Designing a minibinder for an HPt domain-containing protein from Imperialibacter

Target sequence: MNTAVTLEQPKPLNIDFSIYTDDDQEFKKELCLLLVDNVKELHAALQESVQAGNLATFSATCHKVAVSIDMIDDHHVNTLIEKVKDAFYAQHPLLIAQYTSRLSAALLQLVIDIEAEIAMR

Starting binder sequence: QTMEELLKKQLRRELIKALIGGEDEEKAAQYEDFSDEELLEMVAELDDDDVPRSLKRLVGGIYRLIVRTGSRPSFDEPFYDALKKVYDKFNLGQ

Co-folded model of the target and the binder:
Amino acid sequence: MNTAVTLEQPKPLNIDFSIYTDDDQEFKKELCLLLVDNVKELHAALQESVQAGNLATFSATCHKVAVSIDMIDDHHVNTLIEKVKDAFYAQHPLLIAQYTSRLSAALLQLVIDIEAEIAMR
Amino acid sequence: QTMEELLKKQLRRELIKALIGGEDEEKAAQYEDFSDEELLEMVAELDDDDVPRSLKRLVGGIYRLIVRTGSRPSFDEPFYDALKKVYDKFNLGQ
């Protein structure tokens, strides 16, 4: 049986860039590069918290990049962040594994989506 | 660099542009020693018609990000107070 190749396609961002950038494409690129950096930092912090078995690094990074995450305003990502926190507070190993895996995938997809925005003219 | 710092940098650029009515580099240099708060307060004294729409959108966007994220401690109190003054003066929440 042939496995169909499923390509991850960029999804449109919810950000209204005109609020921040007007028509300035150089500033839009600068803003998007910082968003990518912040999302990657959050992804790395999630992995560290999973390894450590506690939320310390993840929570600290959530605070550090909060403005970027709020600017992105991705409901799926925001919901998963809360689910991960709830699972750790409940000390529920299966939910921790499930929601951290889902959030990791969502953050990596978000990087793809932002990088596609950088590529647009 | 933080998103807060990047947004303040862009805001400063737009504030100066509004105060000089353009992009004249010699006129812009006259504002290099003013704080962001002082520039915001100067903009608050302009007539509504003299404030570019792009600056109004940016002020509104930054203010709402600060309020929504609870990021007020990341922006110092004088900056927040001056930003709020511009936000309120030009009714940017309506």

All structures and binding changes described here were predicted by computation, not observed in an experiment.

1. With K to A at position 9 and Q to S at position 10, the binder was predicted to engage the target about as well as the starting design, which remained the current lead. Both positions sat in the binder's first helix. Position 9 had no stable contact either way, and the small, polar serine still met the target's F27, as glutamine had.

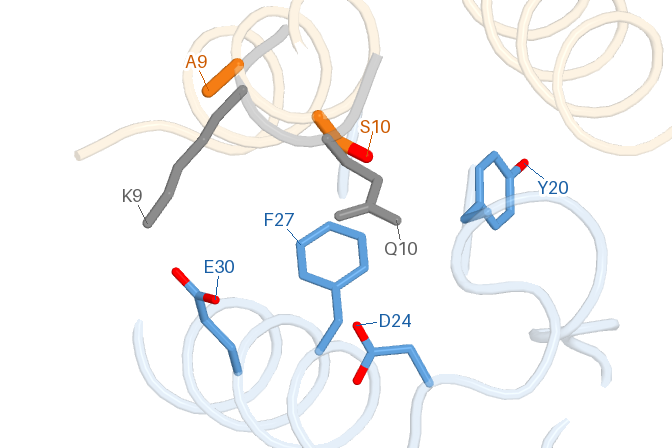
Q to S at position 10 and K to A at position 9, with old side chains in gray, new ones in orange and the target's Y20, D24, F27 and E30 in blue. The close-ups each come from a single predicted structure, whose polar contacts are dashed; the discussion ignores those that don't recur across predictions.

2. Substituting L to K at position 65 and R to H at position 68, both in helix 4, gave a binder predicted to be looser than the current lead. Leucine had rested against the target's Y20, D70 and M71, whereas lysine only grazed Y20 and D70. Histidine lost arginine's salt bridge and hydrogen bond to target D70. Either loss could have been responsible.

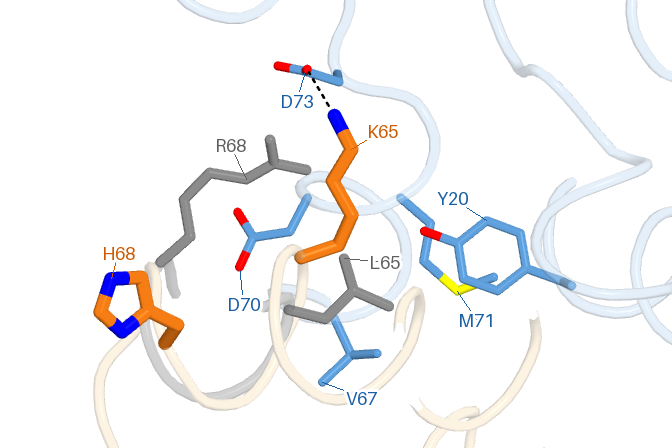
L to K at position 65 and R to H at position 68, with target Y20, V67, D70, M71 and D73.

3. The computed effect of L to M at position 58 and S to L at position 71 was flat. In helix 4, leucine's contact with target Y20 gave way to methionine's light touch on I19 and Y20. Position 71, in helix 5, stayed peripheral, brushing target A66 instead of V67.

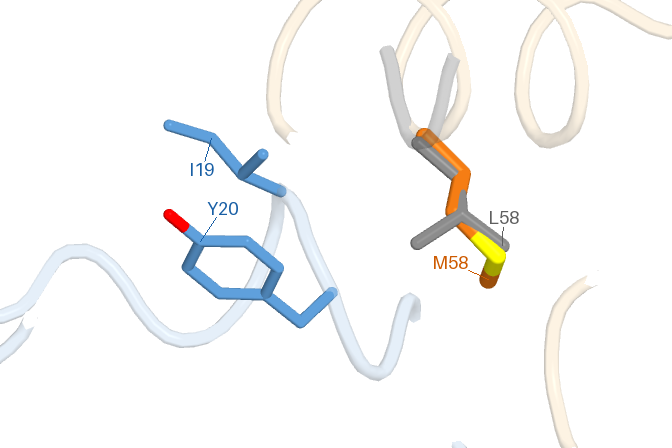
L to M at position 58, with target I19 and Y20.

4. R to L at position 68 had essentially no effect on predicted binding. Leucine cannot form arginine's salt bridge or hydrogen bond, and it hardly reached target D70. Those interactions therefore seemed dispensable, which pointed tentatively to position 65 as the trouble in mutant 2.

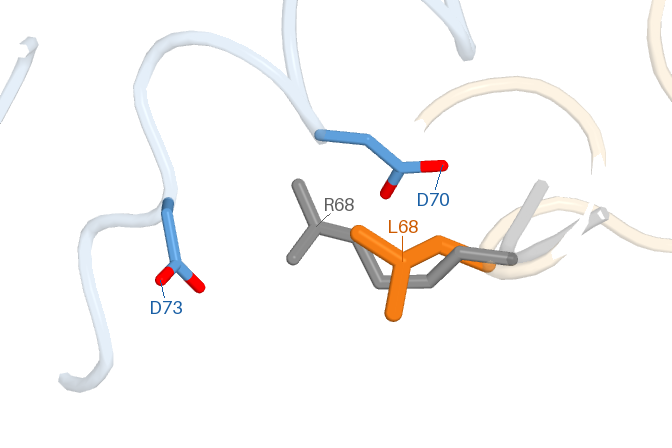
R to L at position 68, with target D70 and D73.

5. With Q to L at position 10, the binder was predicted to underperform the current lead. Leucine kept the contact with target F27 and added Y20, while binder T69 gained a hydrogen bond to target D70. The contacts did not explain the decline, though the site may prefer a polar side chain.

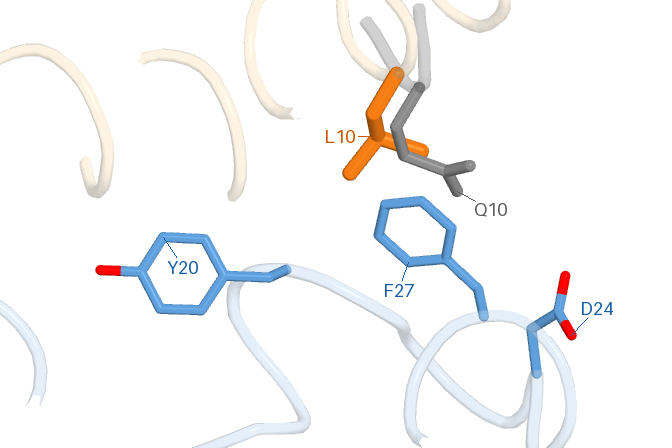
Q to L at position 10, with target Y20, D24 and F27.

6. With E to Y at position 4 and R to A at position 13, the target was engaged about as well as by the current lead, according to the prediction. Both sat in helix 1. Tyrosine only skimmed target V67, which glutamate had leaned on, and alanine gave up the salt bridge to target D24. A new hydrogen bond from binder R57 to the backbone of target S18 may have compensated.

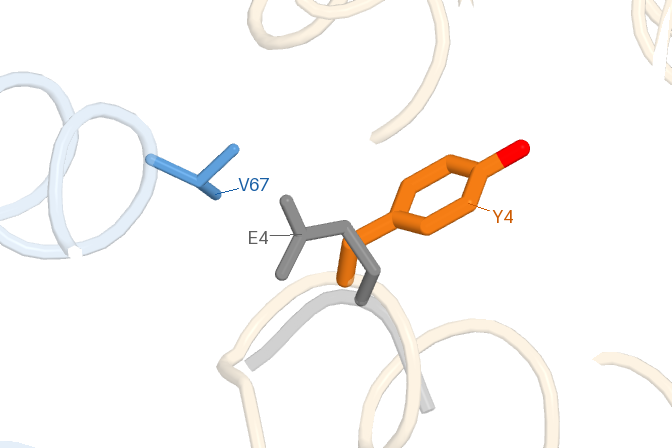
E to Y at position 4, with target V67.

7. P to E at position 73 gave a binder predicted to be tighter, and this mutant became the current lead. Neither residue at this helix 5 position held a contact with the target. Elsewhere, binder R57 gained a hydrogen bond to the backbone of target S18, and binder T69 settled against target A66. Proline restricts the backbone, so replacing it may have helped indirectly.

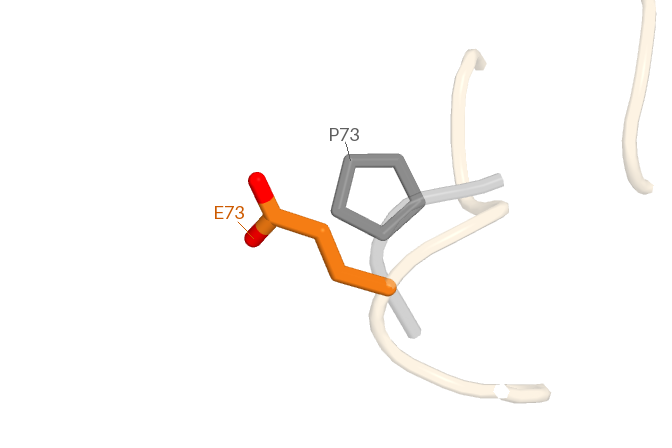
P to E at position 73, with no target residue close enough to draw.

8. E to P at position 25 left computed binding about level with the current lead, which now carried E73. This helix 2 position made no lasting target contact with either residue, probably leaving the interface undisturbed.

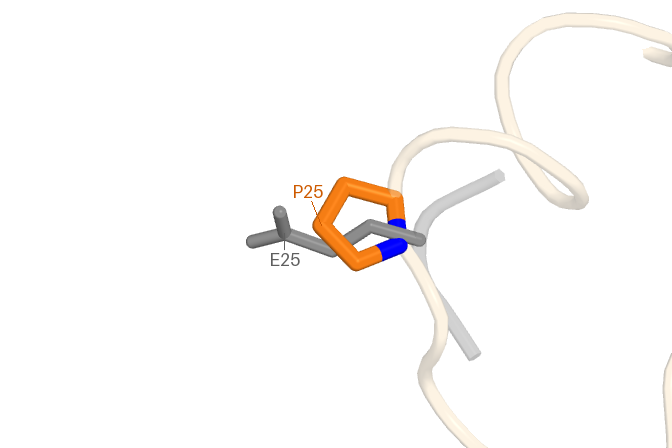
E to P at position 25, with no target residue close enough to draw.

9. The predicted effect of L to F at position 7 and L to T at position 65 was strongly unfavorable. In helix 1, phenylalanine added target Y20 and V67 to leucine's contact with M71. The smaller, polar T65 kept only target V67, losing Y20, D70 and M71, and binder E4 also came away from V67. Lost hydrophobic coverage at position 65 was a plausible cause, but so was crowding by F7.

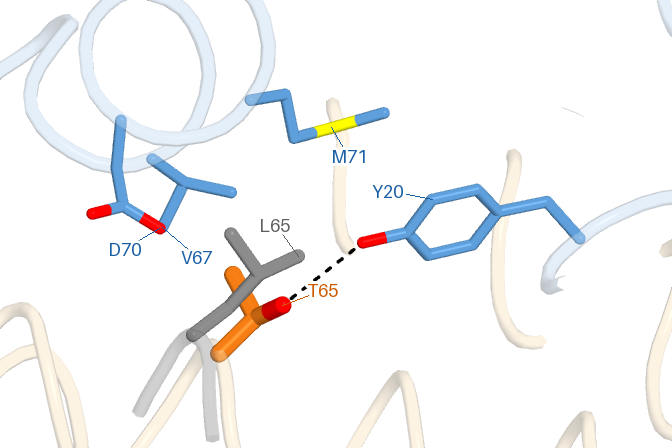
L to T at position 65, with target Y20, V67, D70 and M71.

10. With R to E at position 68, the binder fell short of the current lead in the prediction. The salt bridge to target D70 vanished. Binder Q1, M3 and S71 gained contacts, but binder L65 lost target Y20 and V67, and binder T69 lost A66. Since neutral leucine had been tolerated here, repulsion from the acidic D70 seemed a better explanation than the missing bridge.

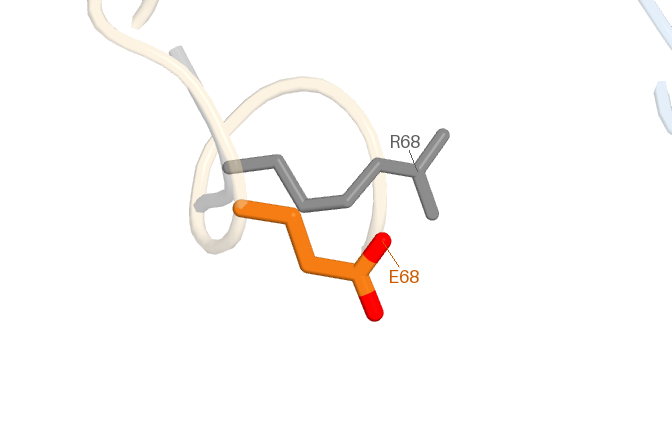
R to E at position 68, with the old binder laid onto the new pose and no target residue close enough to draw.

11. With E to W at position 4, the modelled binder engaged the target less well than the current lead. Tryptophan still lay against target V67, but binder L65 lost target Y20 and binder T69 lost A66. Tyrosine had been tolerated in mutant 6, so the larger ring system may have nudged the binder out of place.

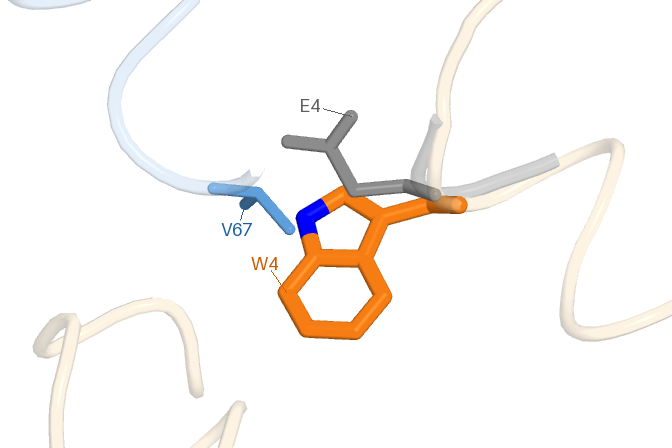
E to W at position 4, with target V67.

12. M to S at position 3 and Q to M at position 10 gave a binder predicted to be far looser, with no reliable bound arrangement. In the current lead, M3 in helix 1 had nestled among the target's L31, L34, L35, V67 and M71, and Q10 had met F27. Serine was probably too small and polar for that hydrophobic pocket, though the substitution at position 10 could also have contributed.

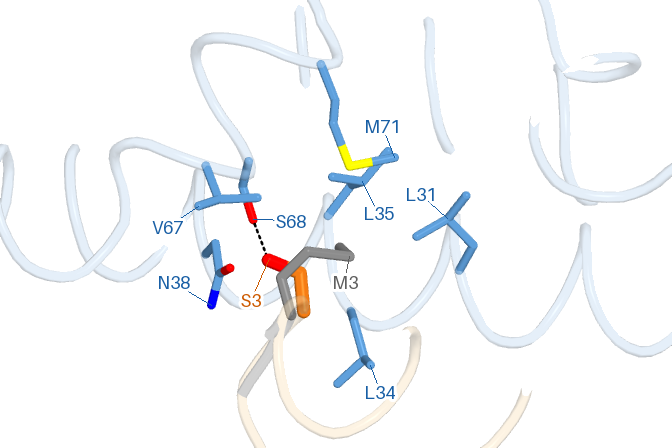
M to S at position 3, with target L31, L34, L35, V67, M71 and their neighbors.

13. Q to L at position 10, now made alongside E73, was computed to be strongly negative for binding. Leucine again touched target Y20 and F27. Binder L7 gained target Y20 and binder R68 a hydrogen bond to the backbone of D70, while binder S54 lost target D22 and binder T69 lost A66. The repeated decline suggested that extra hydrophobic contact could not replace polarity here.

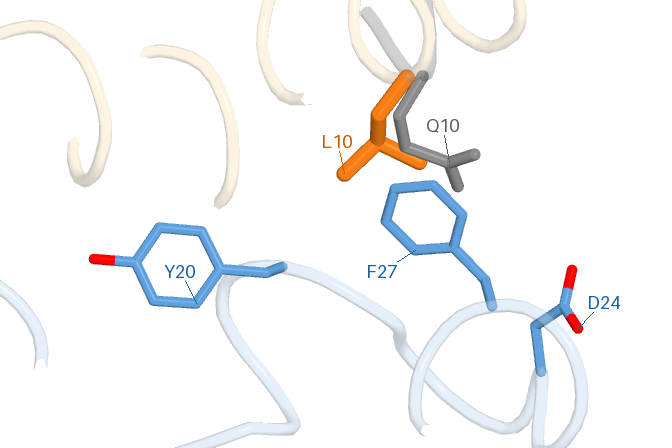
Q to L at position 10, with target Y20, D24 and F27.

14. The modelled effect of L to M at position 6 and R to H at position 57 was unfavorable. In helix 1, methionine kept leucine's contacts with target F27, E30, L31 and L34. In helix 4, histidine only brushed target S18 and I19, losing arginine's hydrogen bond to the S18 backbone and salt bridge to D22. That made position 57 the likelier cause, although neither substitution was tested alone.

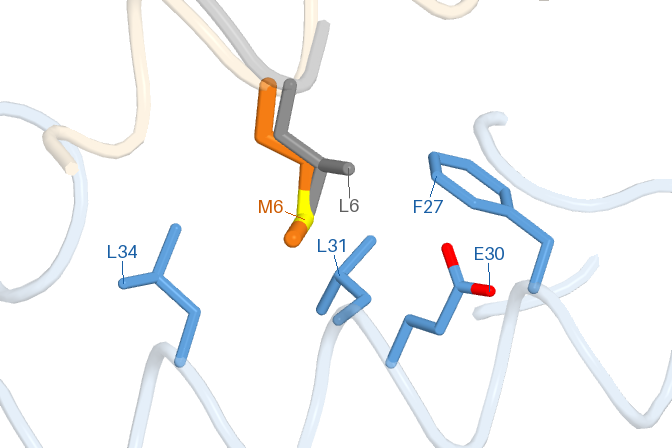
L to M at position 6, with target F27, E30, L31 and L34.

15. With L to K at position 6, the binder was predicted to trail the current lead by a wide margin. Lysine kept target F27 and formed a salt bridge with E30, but lost L31 and L34. An exposed charge pair was apparently a poor trade for covering those leucines.

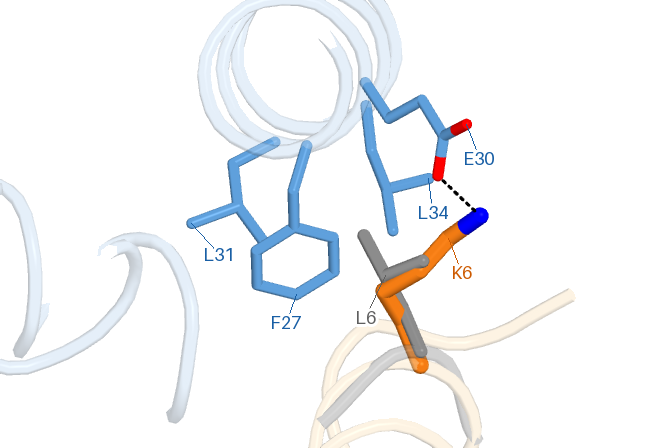
L to K at position 6, with target F27, E30, L31 and L34.

16. With L to F at position 6, predicted engagement was weaker than for the current lead. Phenylalanine retained target E30, L31 and L34 but lost F27. Binder R57 traded its salt bridge from target D22 to D16, binder L7 gained target Y20, and binder L65 lost V67. The site seemed to select for shape as well as hydrophobicity.

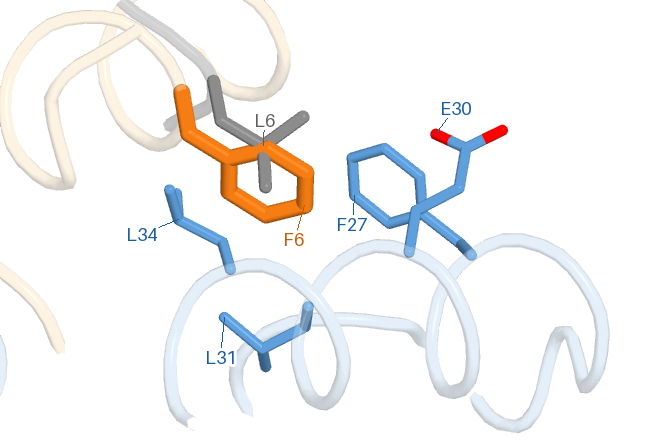
L to F at position 6, with target F27, E30, L31 and L34.

17. L to Y at position 58 gave a binder expected to be much looser than the current lead. Tyrosine still met target Y20, but the backbone-to-backbone hydrogen bond with target I19 disappeared. Binder R68 also lost target D70, and binder T69 lost A66. Methionine had been tolerated in mutant 3, so the bulky, rigid ring may have displaced helix 4.

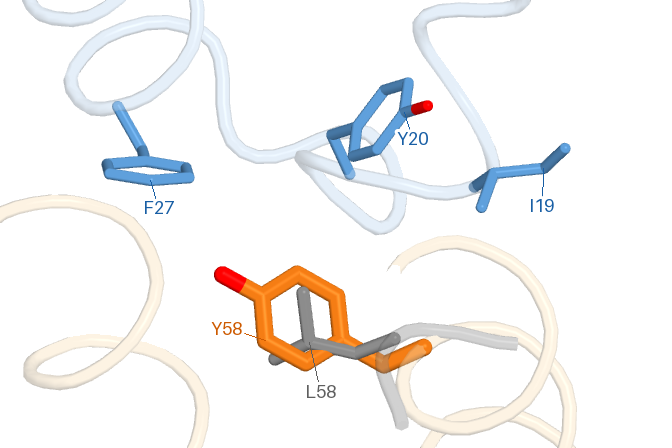
L to Y at position 58, with target I19, Y20 and F27.

18. E to M at position 14 and L to I at position 65 were computed to be positive for binding, and this mutant became the current lead. In helix 1, methionine reached target D22, where glutamate had made no stable contact. Isoleucine kept target Y20, V67 and M71 but not D70. Binder L7 gained target Y20, and binder Q10 and S54 formed hydrogen bonds to the Y20 backbone and D22 respectively, while binder R57 lost its bridge to D22. Removing a negative charge near D22 may have helped, as may isoleucine's shape, but the two could not be separated.

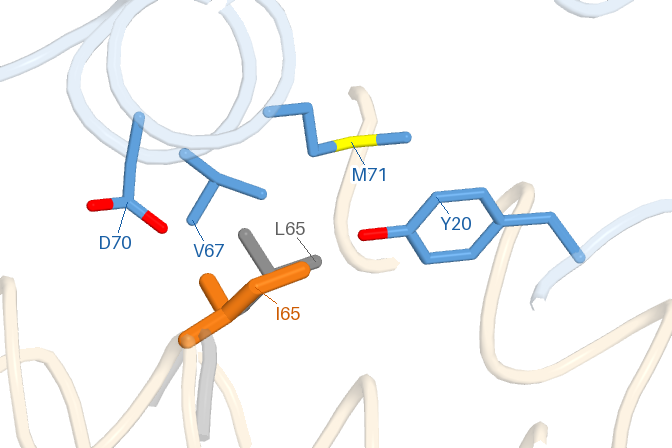
L to I at position 65, with target Y20, V67, D70 and M71.

19. Q to K at position 10 had no appreciable effect on predicted binding, and the current lead stayed. Lysine kept target F27 and exchanged the hydrogen bond to the Y20 backbone for a salt bridge with D24. Binder R13 and R57 gained bridges to target D24 and D22, while binder L7 lost target Y20 and binder M14 and S54 lost interactions with D22. The gains and losses appeared to cancel.

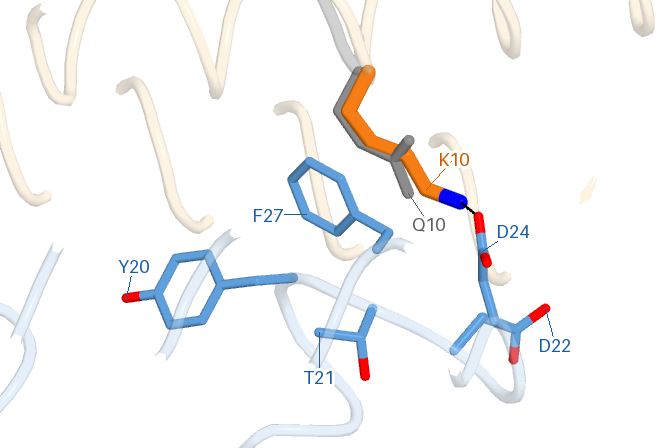
Q to K at position 10, with target Y20, T21, D22, D24 and F27.

The best design overall was mutant 18, carrying P to E at position 73, E to M at position 14 and L to I at position 65. It had a confidently modelled interface and was predicted to bind far better than the starting design.

Final binder sequence: QTMEELLKKQLRRMLIKALIGGEDEEKAAQYEDFSDEELLEMVAELDDDDVPRSLKRLVGGIYRIIVRTGSRESFDEPFYDALKKVYDKFNLGQ

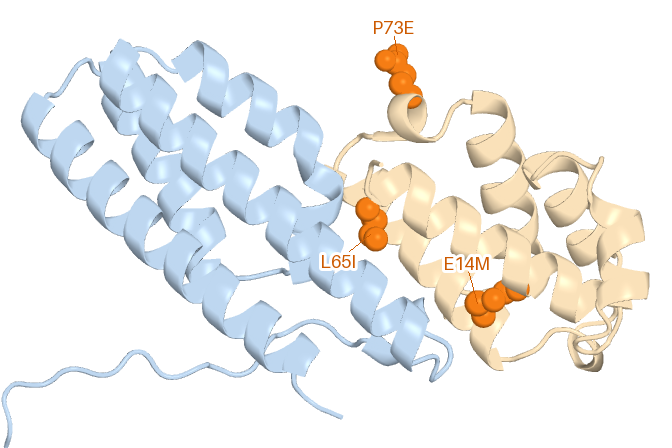
The final complex, with the target in pale blue, the binder in pale orange and side chains that differ from the start as orange spheres.

The predictions favored a hydrophobic core built from binder helices 1 and 4. Binder M3 filled the pocket around target L31, L34, L35, V67 and M71, and L6 covered F27, L31 and L34. Binder L7, L58 and I65 gathered around target Y20, with L7 and I65 also reaching M71. Medium-sized, nonaromatic hydrophobic side chains suited these positions. Lysine or phenylalanine at 6 and tyrosine at 58 each weakened predicted binding alone. Serine at 3, phenylalanine at 7 and lysine or threonine at 65 were suspect, but appeared only in pairs.

Around that core, the predictions favored polar or positive residues facing the target's acidic D22, D24 and D70. Binder position 10 accepted glutamine, lysine or serine but not leucine, position 68 accepted arginine or leucine but not glutamate, and R57 appeared worth keeping. The best design also had methionine in place of glutamate at 14 and glutamate in place of proline at 73, away from direct contact. The main things to avoid were polar residues in the core, large rings at positions 6 and 58, tryptophan at 4 and negative charge beside the target's aspartates.